Designing a nanobody against a DUF4274 protein

The binder covers a mostly helical surface of the target, a DUF4274 domain-containing protein from Bacillota, where aromatic and aliphatic side chains lie among charged ones and short loops. The structures and changes in binding described here are all computed, not measured.

Target sequence: MLYEDLEELLNEYNWDDGFETPKEILINPHCDLALALKIFYLADGFAYLEGLAEKSGLSEWKQFINSLYNNILDNKYKESGRHYEIPLTKVQKHKFRKKQIPEIFLTDL

Starting nanobody: QLQLVESGGGLVQAGGSMRLSCAASRNVSLYLVGWHRQAPGKQRELVAKILVKMKDYADSVKGRFTISRDNTKNTVYLQMNSLKVEDTAVYYCAAYDLRDDVDYWGQGTQVTVSS

Predicted structure:
Amino acid sequence: MLYEDLEELLNEYNWDDGFETPKEILINPHCDLALALKIFYLADGFAYLEGLAEKSGLSEWKQFINSLYNNILDNKYKESGRHYEIPLTKVQKHKFRKKQIPEIFLTDL
Amino acid sequence: QLQLVESGGGLVQAGGSMRLSCAASRNVSLYLVGWHRQAPGKQRELVAKILVKMKDYADSVKGRFTISRDNTKNTVYLQMNSLKVEDTAVYYCAAYDLRDDVDYWGQGTQVTVSS
């Protein structure tokens, strides 16, 4: 499945249907860092960076988002030249930098 | 000092639909907000909860109930479809500040499903 097909599938995805389709996208060889970051932020990555996942009781989401966070941090996804703007304001990025959130989540591609 | 006010309850026929609203007195966009219910003679149980966009449901309502939020109105909704007599209960809205471990509760709204 080509990158454009993966992105189209993601754009039409209803997150009430769980996490299986996002997981399948994330293991596809064409899933690059830009797409992985897009998935991270669409899956409420902001709330994860705020530290809210552990106490939320949303166990399936917690397992998904924590795994994705660690895989991004471990450089599982490579840059392929695709542009992605991190959906955070300048103030939000500054706050997260002070909390030592890794730059890979905060820097536009 | 967060205040929560439920509305939308009442009497409905089995198979019918109803939407509950939970109006918050201030922004709850980063709160875990949930609907709970208590049927006569039973313990209060979680029905649905939402954090930002991510949601979870009790098995007994999955596929029939939908939780959603409109942050511009500081309001969380519970859309209840295909209602059953077993859904009869007082429904409570709760907002949980996960940063402070403080919870807030509404006064409840009665939902009665008749056969």

Numbering runs sequentially along each chain, without an antibody scheme. Of the nanobody's three binding loops, CDR2 initially reaches the target around Trp15, Asp44, Leu58 and Trp61, CDR1 meets target Phe46 and Ser56, and CDR3 lies against target Leu52, Lys55 and Ser56. Each candidate is built from and compared with the reference, the best design so far, beginning with this one.

Binder Leu51, in CDR2, rests against target Leu52, Leu58 and Trp61. How does Leu51Ala compare with the reference in predicted affinity?

Prediction: It falls far short, and no reliable bound arrangement emerges. Alanine is probably too small to fill the space between these hydrophobic side chains.

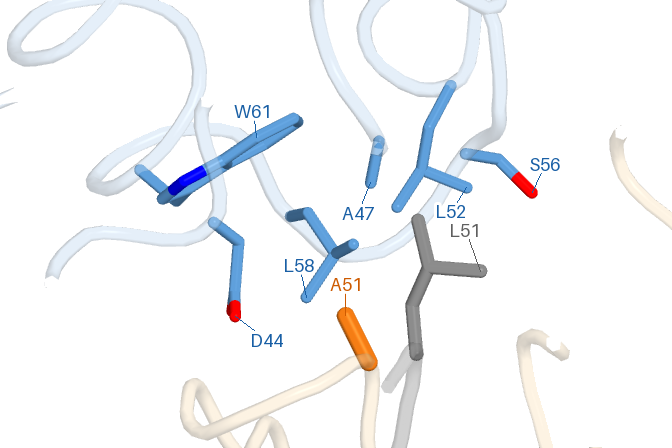
Leu51Ala, with the old side chain gray, the new one orange, and target residues including Leu52, Leu58 and Trp61 blue. These views use one predicted model apiece and draw its polar contacts as dashes; the text follows the consensus of the predictions, so the two can differ.

Binder Asp101, in CDR3, forms a salt bridge with target Lys55. If we introduce Asp101Tyr, should we expect the binder to improve?

Prediction: No, expect a decline. Tyrosine lies against the lysine without pairing with its charge, and binder Leu98 loses target Ser56. New contacts in CDR2 apparently do not compensate.

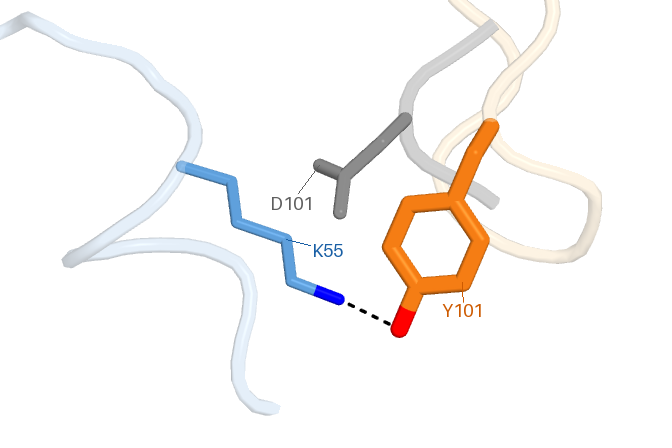
Asp101Tyr beside target Lys55.

Binder Lys49, in CDR2, hydrogen-bonds to the backbone of target Ser56 and Gly57 and touches Gly57 and Leu58. Does Lys49Pro make this a weaker binder?

Prediction: Not weaker; in fact, it is modelled as far stronger and becomes the reference. Proline gives up the hydrogen bonds but stays against target Leu58. Among other shifts, binder Leu51 trades target Leu52 for Asp44 and Ala47, and binder Leu32 reaches target Lys55. A compact, rigid ring may seat the target's loop better than a long, charged chain does.

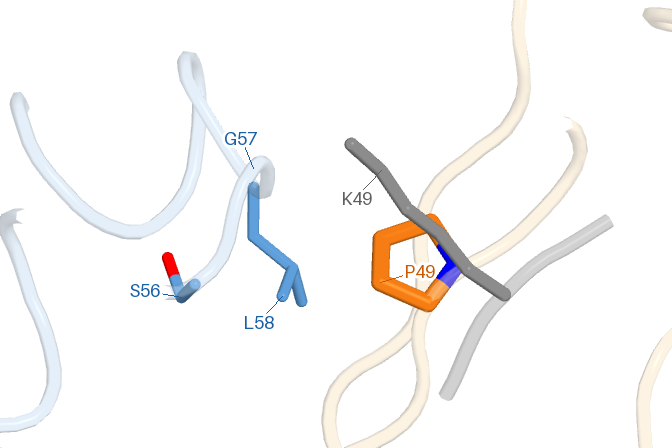
Lys49Pro beside target Ser56, Gly57 and Leu58.

Binder Arg99, in CDR3, has no consistent contact with the target. Is Arg99Tyr better, worse or a tie?

Prediction: Worse. The tyrosine only grazes target Lys95, and the contacts do not explain the decline.

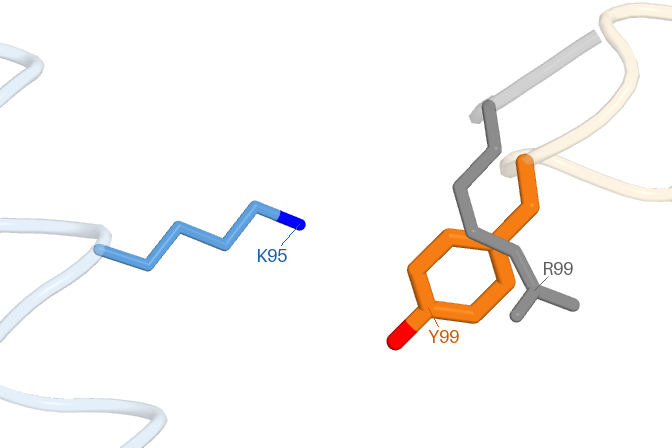
Arg99Tyr with target Lys95.

In the current reference, binder Tyr96 of CDR3 lies against target Leu52 and Lys55. How does the predicted affinity of Tyr96Phe compare?

Prediction: It falls short of the reference. Phenylalanine keeps the same partners, which suggests that the missing hydroxyl contributes something, although the contacts do not show what.

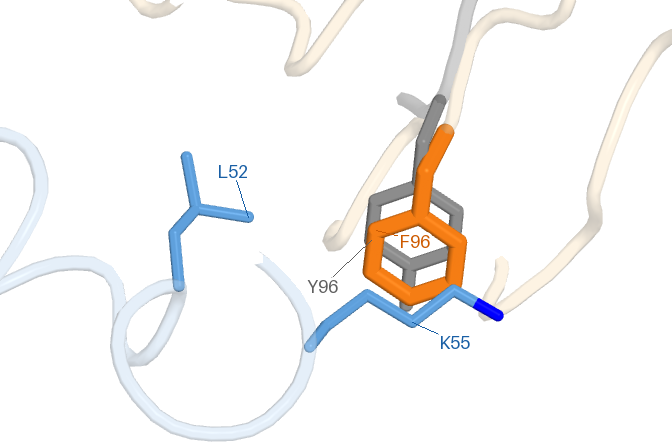
Tyr96Phe beside target Leu52 and Lys55.

Binder Leu51 now sits among target Asp44, Ala47, Leu58 and Trp61. Should we expect an improvement from Leu51Phe?

Prediction: No, expect a large decline. The ring touches target Ala47 and Leu52 but loses Asp44, Leu58 and Trp61. It seems too bulky for leucine's place, and a salt bridge gained between binder Lys53 and target Asp44 does not rescue the candidate.

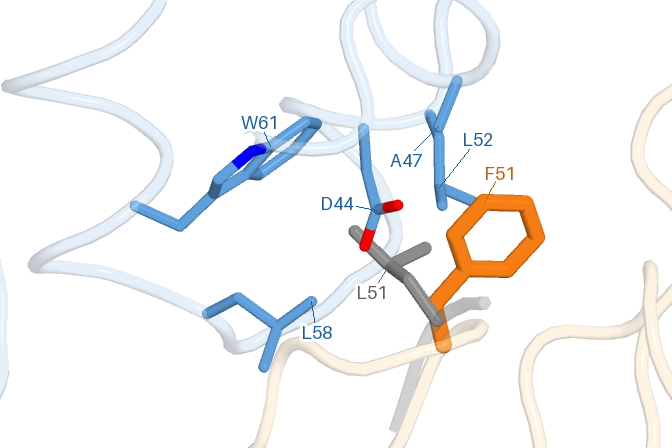
Leu51Phe with target Asp44, Ala47, Leu52, Leu58 and Trp61.

Binder Leu32, in CDR1, leans on target Lys55 and Ser56. Would Leu32Asp weaken binding?

Prediction: Yes, a far weaker binder is expected, with no dependable placement on the target. An acid near a lysine might look attractive, but covering a carboxylate strips away its water, a cost that probably goes unpaid here.

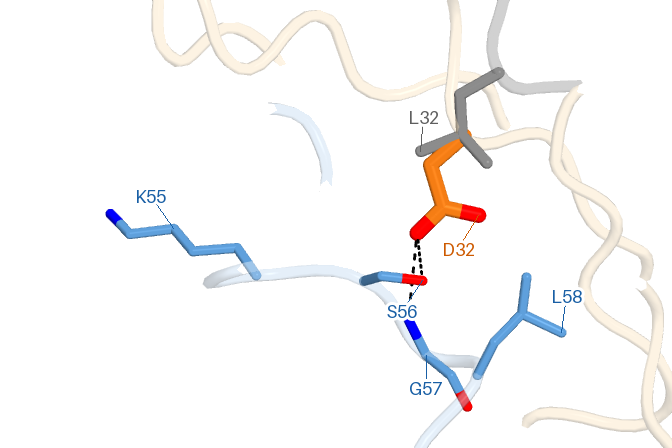
Leu32Asp with target Lys55, Ser56, Gly57 and Leu58.

Binder Tyr96 holds its ring against target Leu52 and Lys55. Which label fits Tyr96Trp: better, worse or tie?

Prediction: Worse. Tryptophan retains those contacts, while binder Leu51 gains target Leu52 and binder Lys53 gains target Leu42. The larger ring may fit less comfortably, though the contacts alone reveal no penalty.

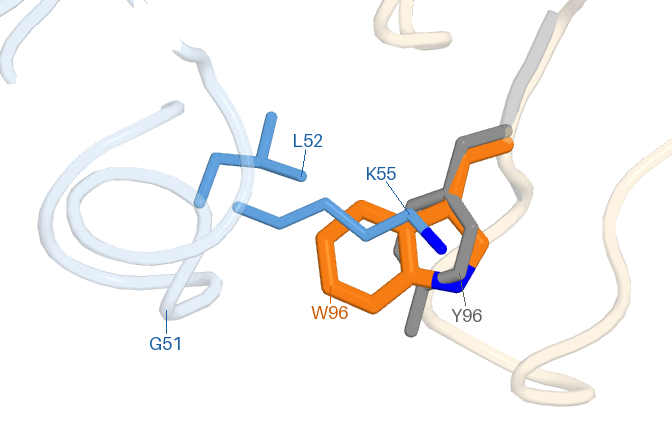
Tyr96Trp with target Gly51, Leu52 and Lys55.

Binder Leu51 occupies the space bounded by target Asp44, Ala47, Leu58 and Trp61. Where does Leu51Gly stand against the reference in predicted affinity?

Prediction: Far below it, with no convincing complex. Glycine removes the side chain and may loosen CDR2. Taken with alanine and phenylalanine, this points to a site that suits leucine's size and shape.

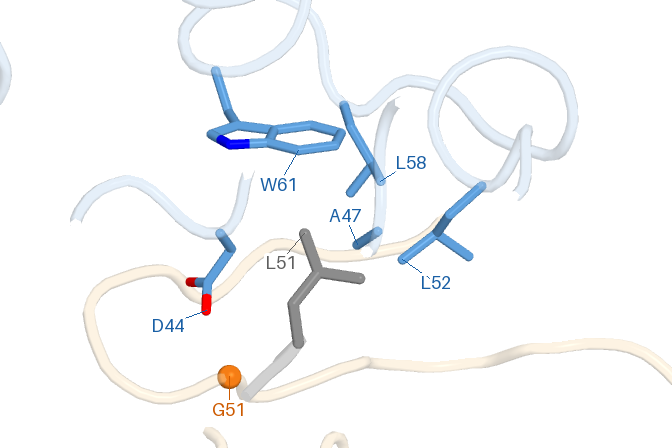
Leu51Gly with target Asp44, Ala47, Leu58 and Trp61.

If Tyr96Ser replaces the binder ring that meets target Leu52 and Lys55, should the design improve?

Prediction: No, a decline is expected. Serine hydrogen-bonds to target Lys55 but no longer reaches Leu52, and binder Leu98 loses target Glu50. The new bond is probably worth less than the ring's broad contact surface.

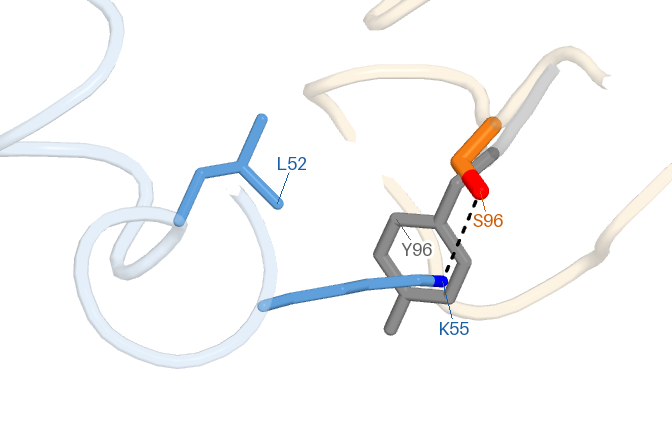
Tyr96Ser with target Leu52 and Lys55.

Binder Met54, in CDR2, nestles among target Trp15, Phe19, Ala43, Asp44 and Trp61, and its backbone hydrogen-bonds to Asp44. Does Met54Leu make a weaker binder?

Prediction: Yes, it is predicted to be much weaker. Leucine keeps the same neighbours and the hydrogen bond, so the contacts leave the loss unexplained. Possibly the slender, flexible methionine, whose sulfur interacts well with aromatic rings, fits this pocket as a branched chain cannot.

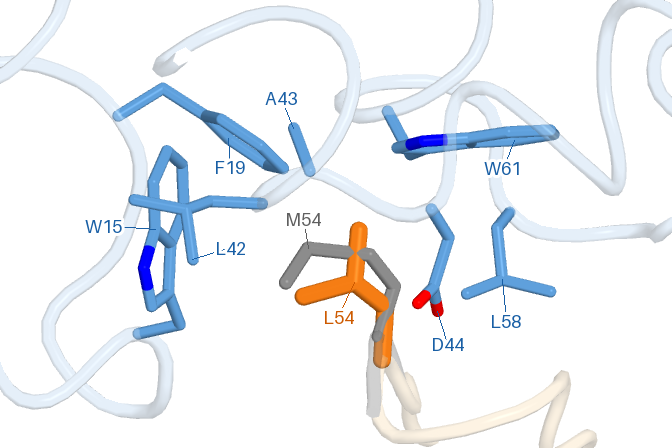
Met54Leu among target Trp15, Phe19, Ala43, Asp44 and Trp61.

Binder Lys53, in CDR2, touches target Trp15 and hydrogen-bonds through its backbone to target Asp44. Would you tag Lys53Gly as better, worse or a tie?

Prediction: Worse, by a wide margin, and the binder finds no well-defined position. Glycine could in principle keep the backbone bond, so the likelier causes are the missing side chain and extra flexibility next to binder Met54.

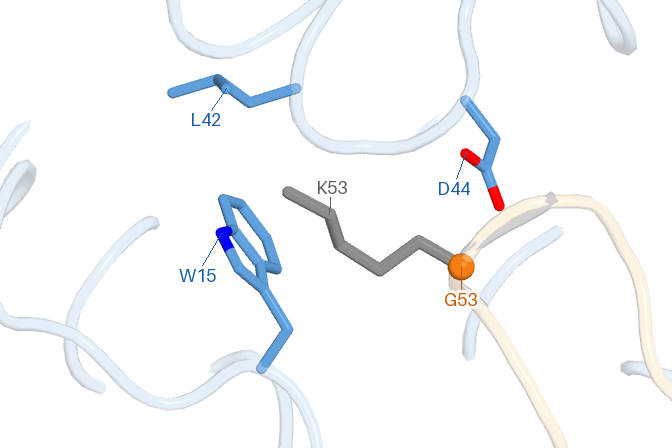
Lys53Gly with target Trp15, Leu42 and Asp44.

Binder Leu32 contacts target Lys55 and Ser56. How does Leu32Ile measure up to the reference in predicted affinity?

Prediction: It falls short. Isoleucine keeps those partners and adds target Leu52, while binder Lys53 gains target Leu42 and a salt bridge to Asp44. These gains do not account for a decline; branching nearer the backbone may be less suitable here.

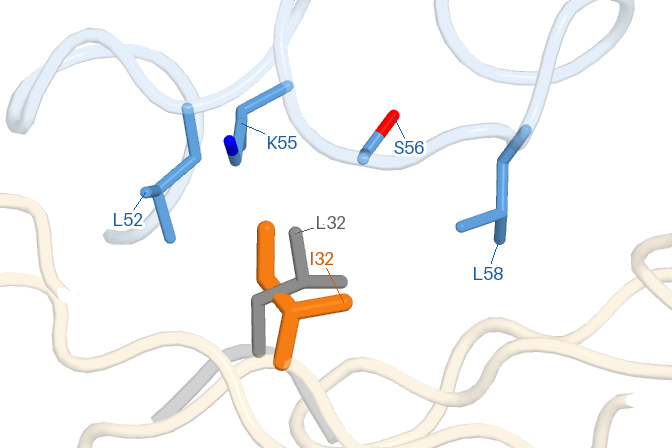
Leu32Ile with target Leu52, Lys55 and Ser56.

Binder Tyr96 spans target Leu52 and Lys55. Should we expect Tyr96Arg to help?

Prediction: No, expect a decline. Arginine touches only target Lys55, and the losses elsewhere include the salt bridge from binder Asp103 to that lysine. A positive charge probably disturbs this pairing, and arginine, like the other replacements, seems unable to reproduce tyrosine's fit.

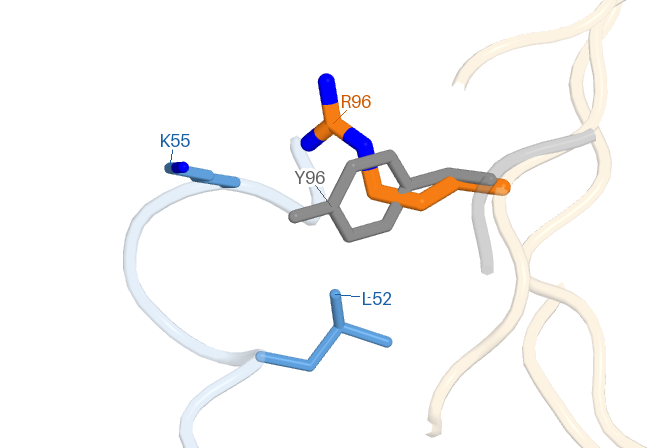
Tyr96Arg with target Leu52 and Lys55.

Binder Met54 fills the pocket lined by target Trp15, Phe19 and Trp61. Is the binder weaker with Met54Lys?

Prediction: Yes, it is computed to be far weaker, and no trustworthy binding geometry appears. Lysine is unbranched like methionine, but burying its charge in this largely nonpolar pocket is probably costly.

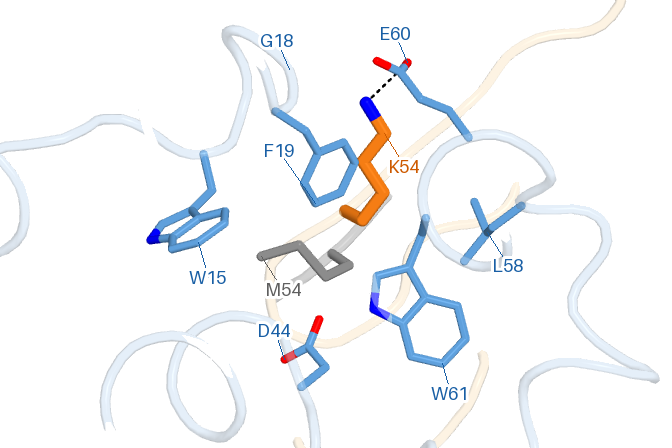
Met54Lys with target Trp15, Phe19, Asp44 and Trp61.

Binder Asp56, in CDR2, rests on target Leu58. Does Asp56Trp come out better, worse or tied?

Prediction: Much worse, with the binder's placement left uncertain. Although a leucine neighbour could welcome a hydrophobic partner, tryptophan probably crowds the target's loop.

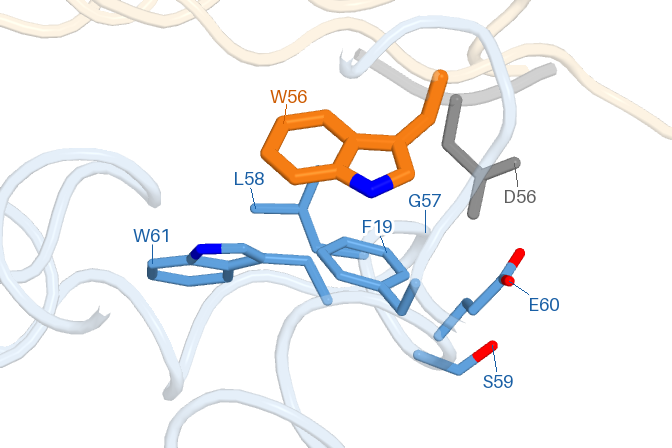
Asp56Trp with target Gly57, Leu58, Ser59, Glu60 and Trp61.

Binder Val52, in CDR2, makes a backbone hydrogen bond to target Asp44. How does Val52Glu compare with the reference in predicted affinity?

Prediction: It outperforms the reference and takes its place, carrying Lys49Pro along. Glutamate itself only brushes target Asp44, but neighbouring binder Lys53 now lies against that aspartate and forms a salt bridge with it. The benefit may therefore be indirect, although the same bridge appears in candidates that decline and cannot guarantee a gain.

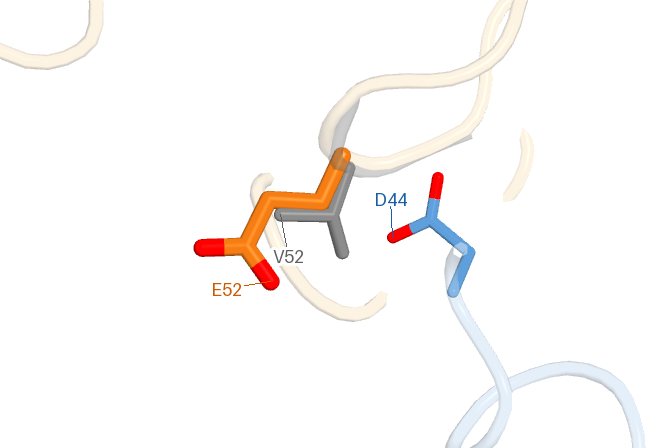
Val52Glu beside target Asp44.

Binder Pro49 sits against target Gly57 and Leu58 in the new reference. If we introduce Pro49Ala, should binding improve?

Prediction: No, expect a steep decline. Alanine makes only glancing contact with target Ser56 and Leu58, and binder Lys53 loses its salt bridge to target Asp44. Being small and uncharged is apparently not enough; proline's shape or rigidity seems to matter.

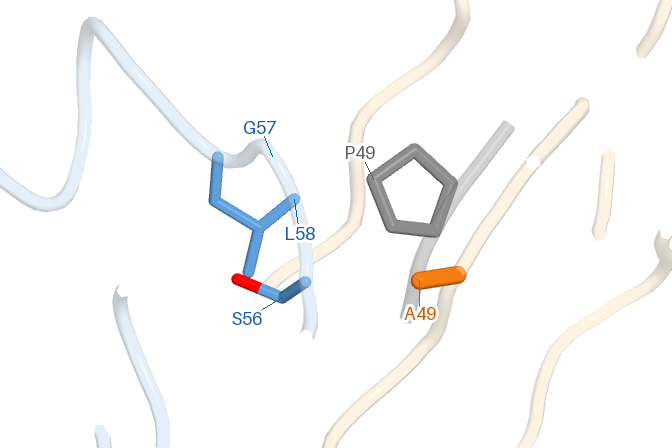
Pro49Ala with target Ser56, Gly57 and Leu58.

Pro49Lys returns the binder's original residue to the spot where proline meets target Gly57 and Leu58. Does it weaken the binder?

Prediction: Yes, predicted binding is far weaker, so proline stays. Lysine restores the hydrogen bonds to the backbone of target Ser56 and Gly57, and binder Leu30 gains contacts. However, binder Leu32 loses target Lys55, and binder Leu51 and Lys53 no longer press against target Asp44. This again suggests that proline helps seat the surrounding residues.

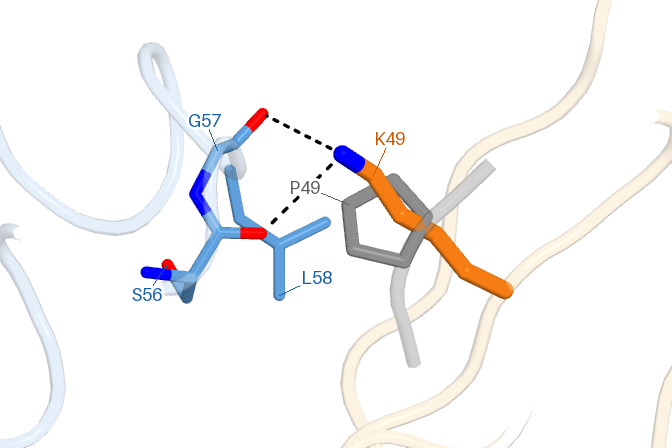
Pro49Lys beside target Ser56, Gly57 and Leu58.

The best design overall carries Lys49Pro and Val52Glu. It is predicted to bind far better than the starting nanobody, and its interface is modelled with confidence.

Final nanobody: QLQLVESGGGLVQAGGSMRLSCAASRNVSLYLVGWHRQAPGKQRELVAPILEKMKDYADSVKGRFTISRDNTKNTVYLQMNSLKVEDTAVYYCAAYDLRDDVDYWGQGTQVTVSS

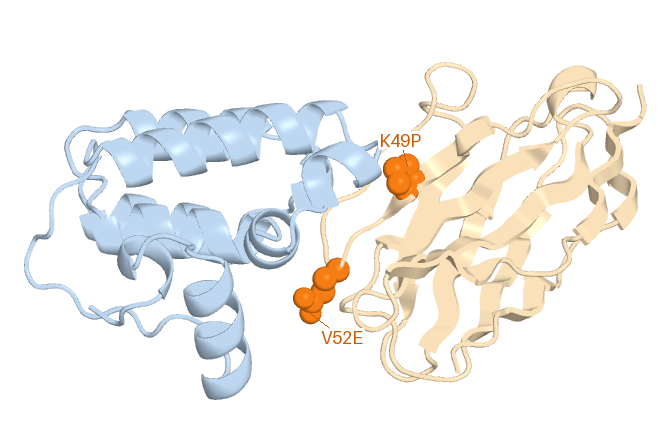
The final complex, with the target pale blue, the binder pale orange, and the side chains from Lys49Pro and Val52Glu as orange spheres.

What does this target want from a binder? The predictions favor an interface carried mainly by CDR2. On the binder, that means a rigid proline at 49 against target Gly57 and Leu58, a medium-sized leucine at 51 beside target Leu58 and Trp61, and a flexible, nonpolar methionine at 54 among target Trp15, Phe19 and Trp61. They also favor binder Lys53 paired with target Asp44, glutamate over valine at binder position 52, and a small aspartate over tryptophan at binder position 56.

Around this core, the predictions prefer binder Leu32 against target Lys55 and Ser56, and binder Tyr96 against target Leu52 and Lys55. Aspartate fares better than tyrosine at binder position 101. Salt bridges from binder Lys55 to target Asp16 and from binder Asp103 to target Lys55 complete the modelled interface, though no substitution tests them directly.

The predictions argue against shrinking or enlarging binder Leu51, putting glycine at 53, adding an acid at 32 or a positive charge at 54 or 96, and crowding position 56. Even conservative swaps at binder positions 32, 54 and 96 lose ground while keeping their partners, so exact fit appears to matter more on this surface than extra contacts or hydrogen bonds.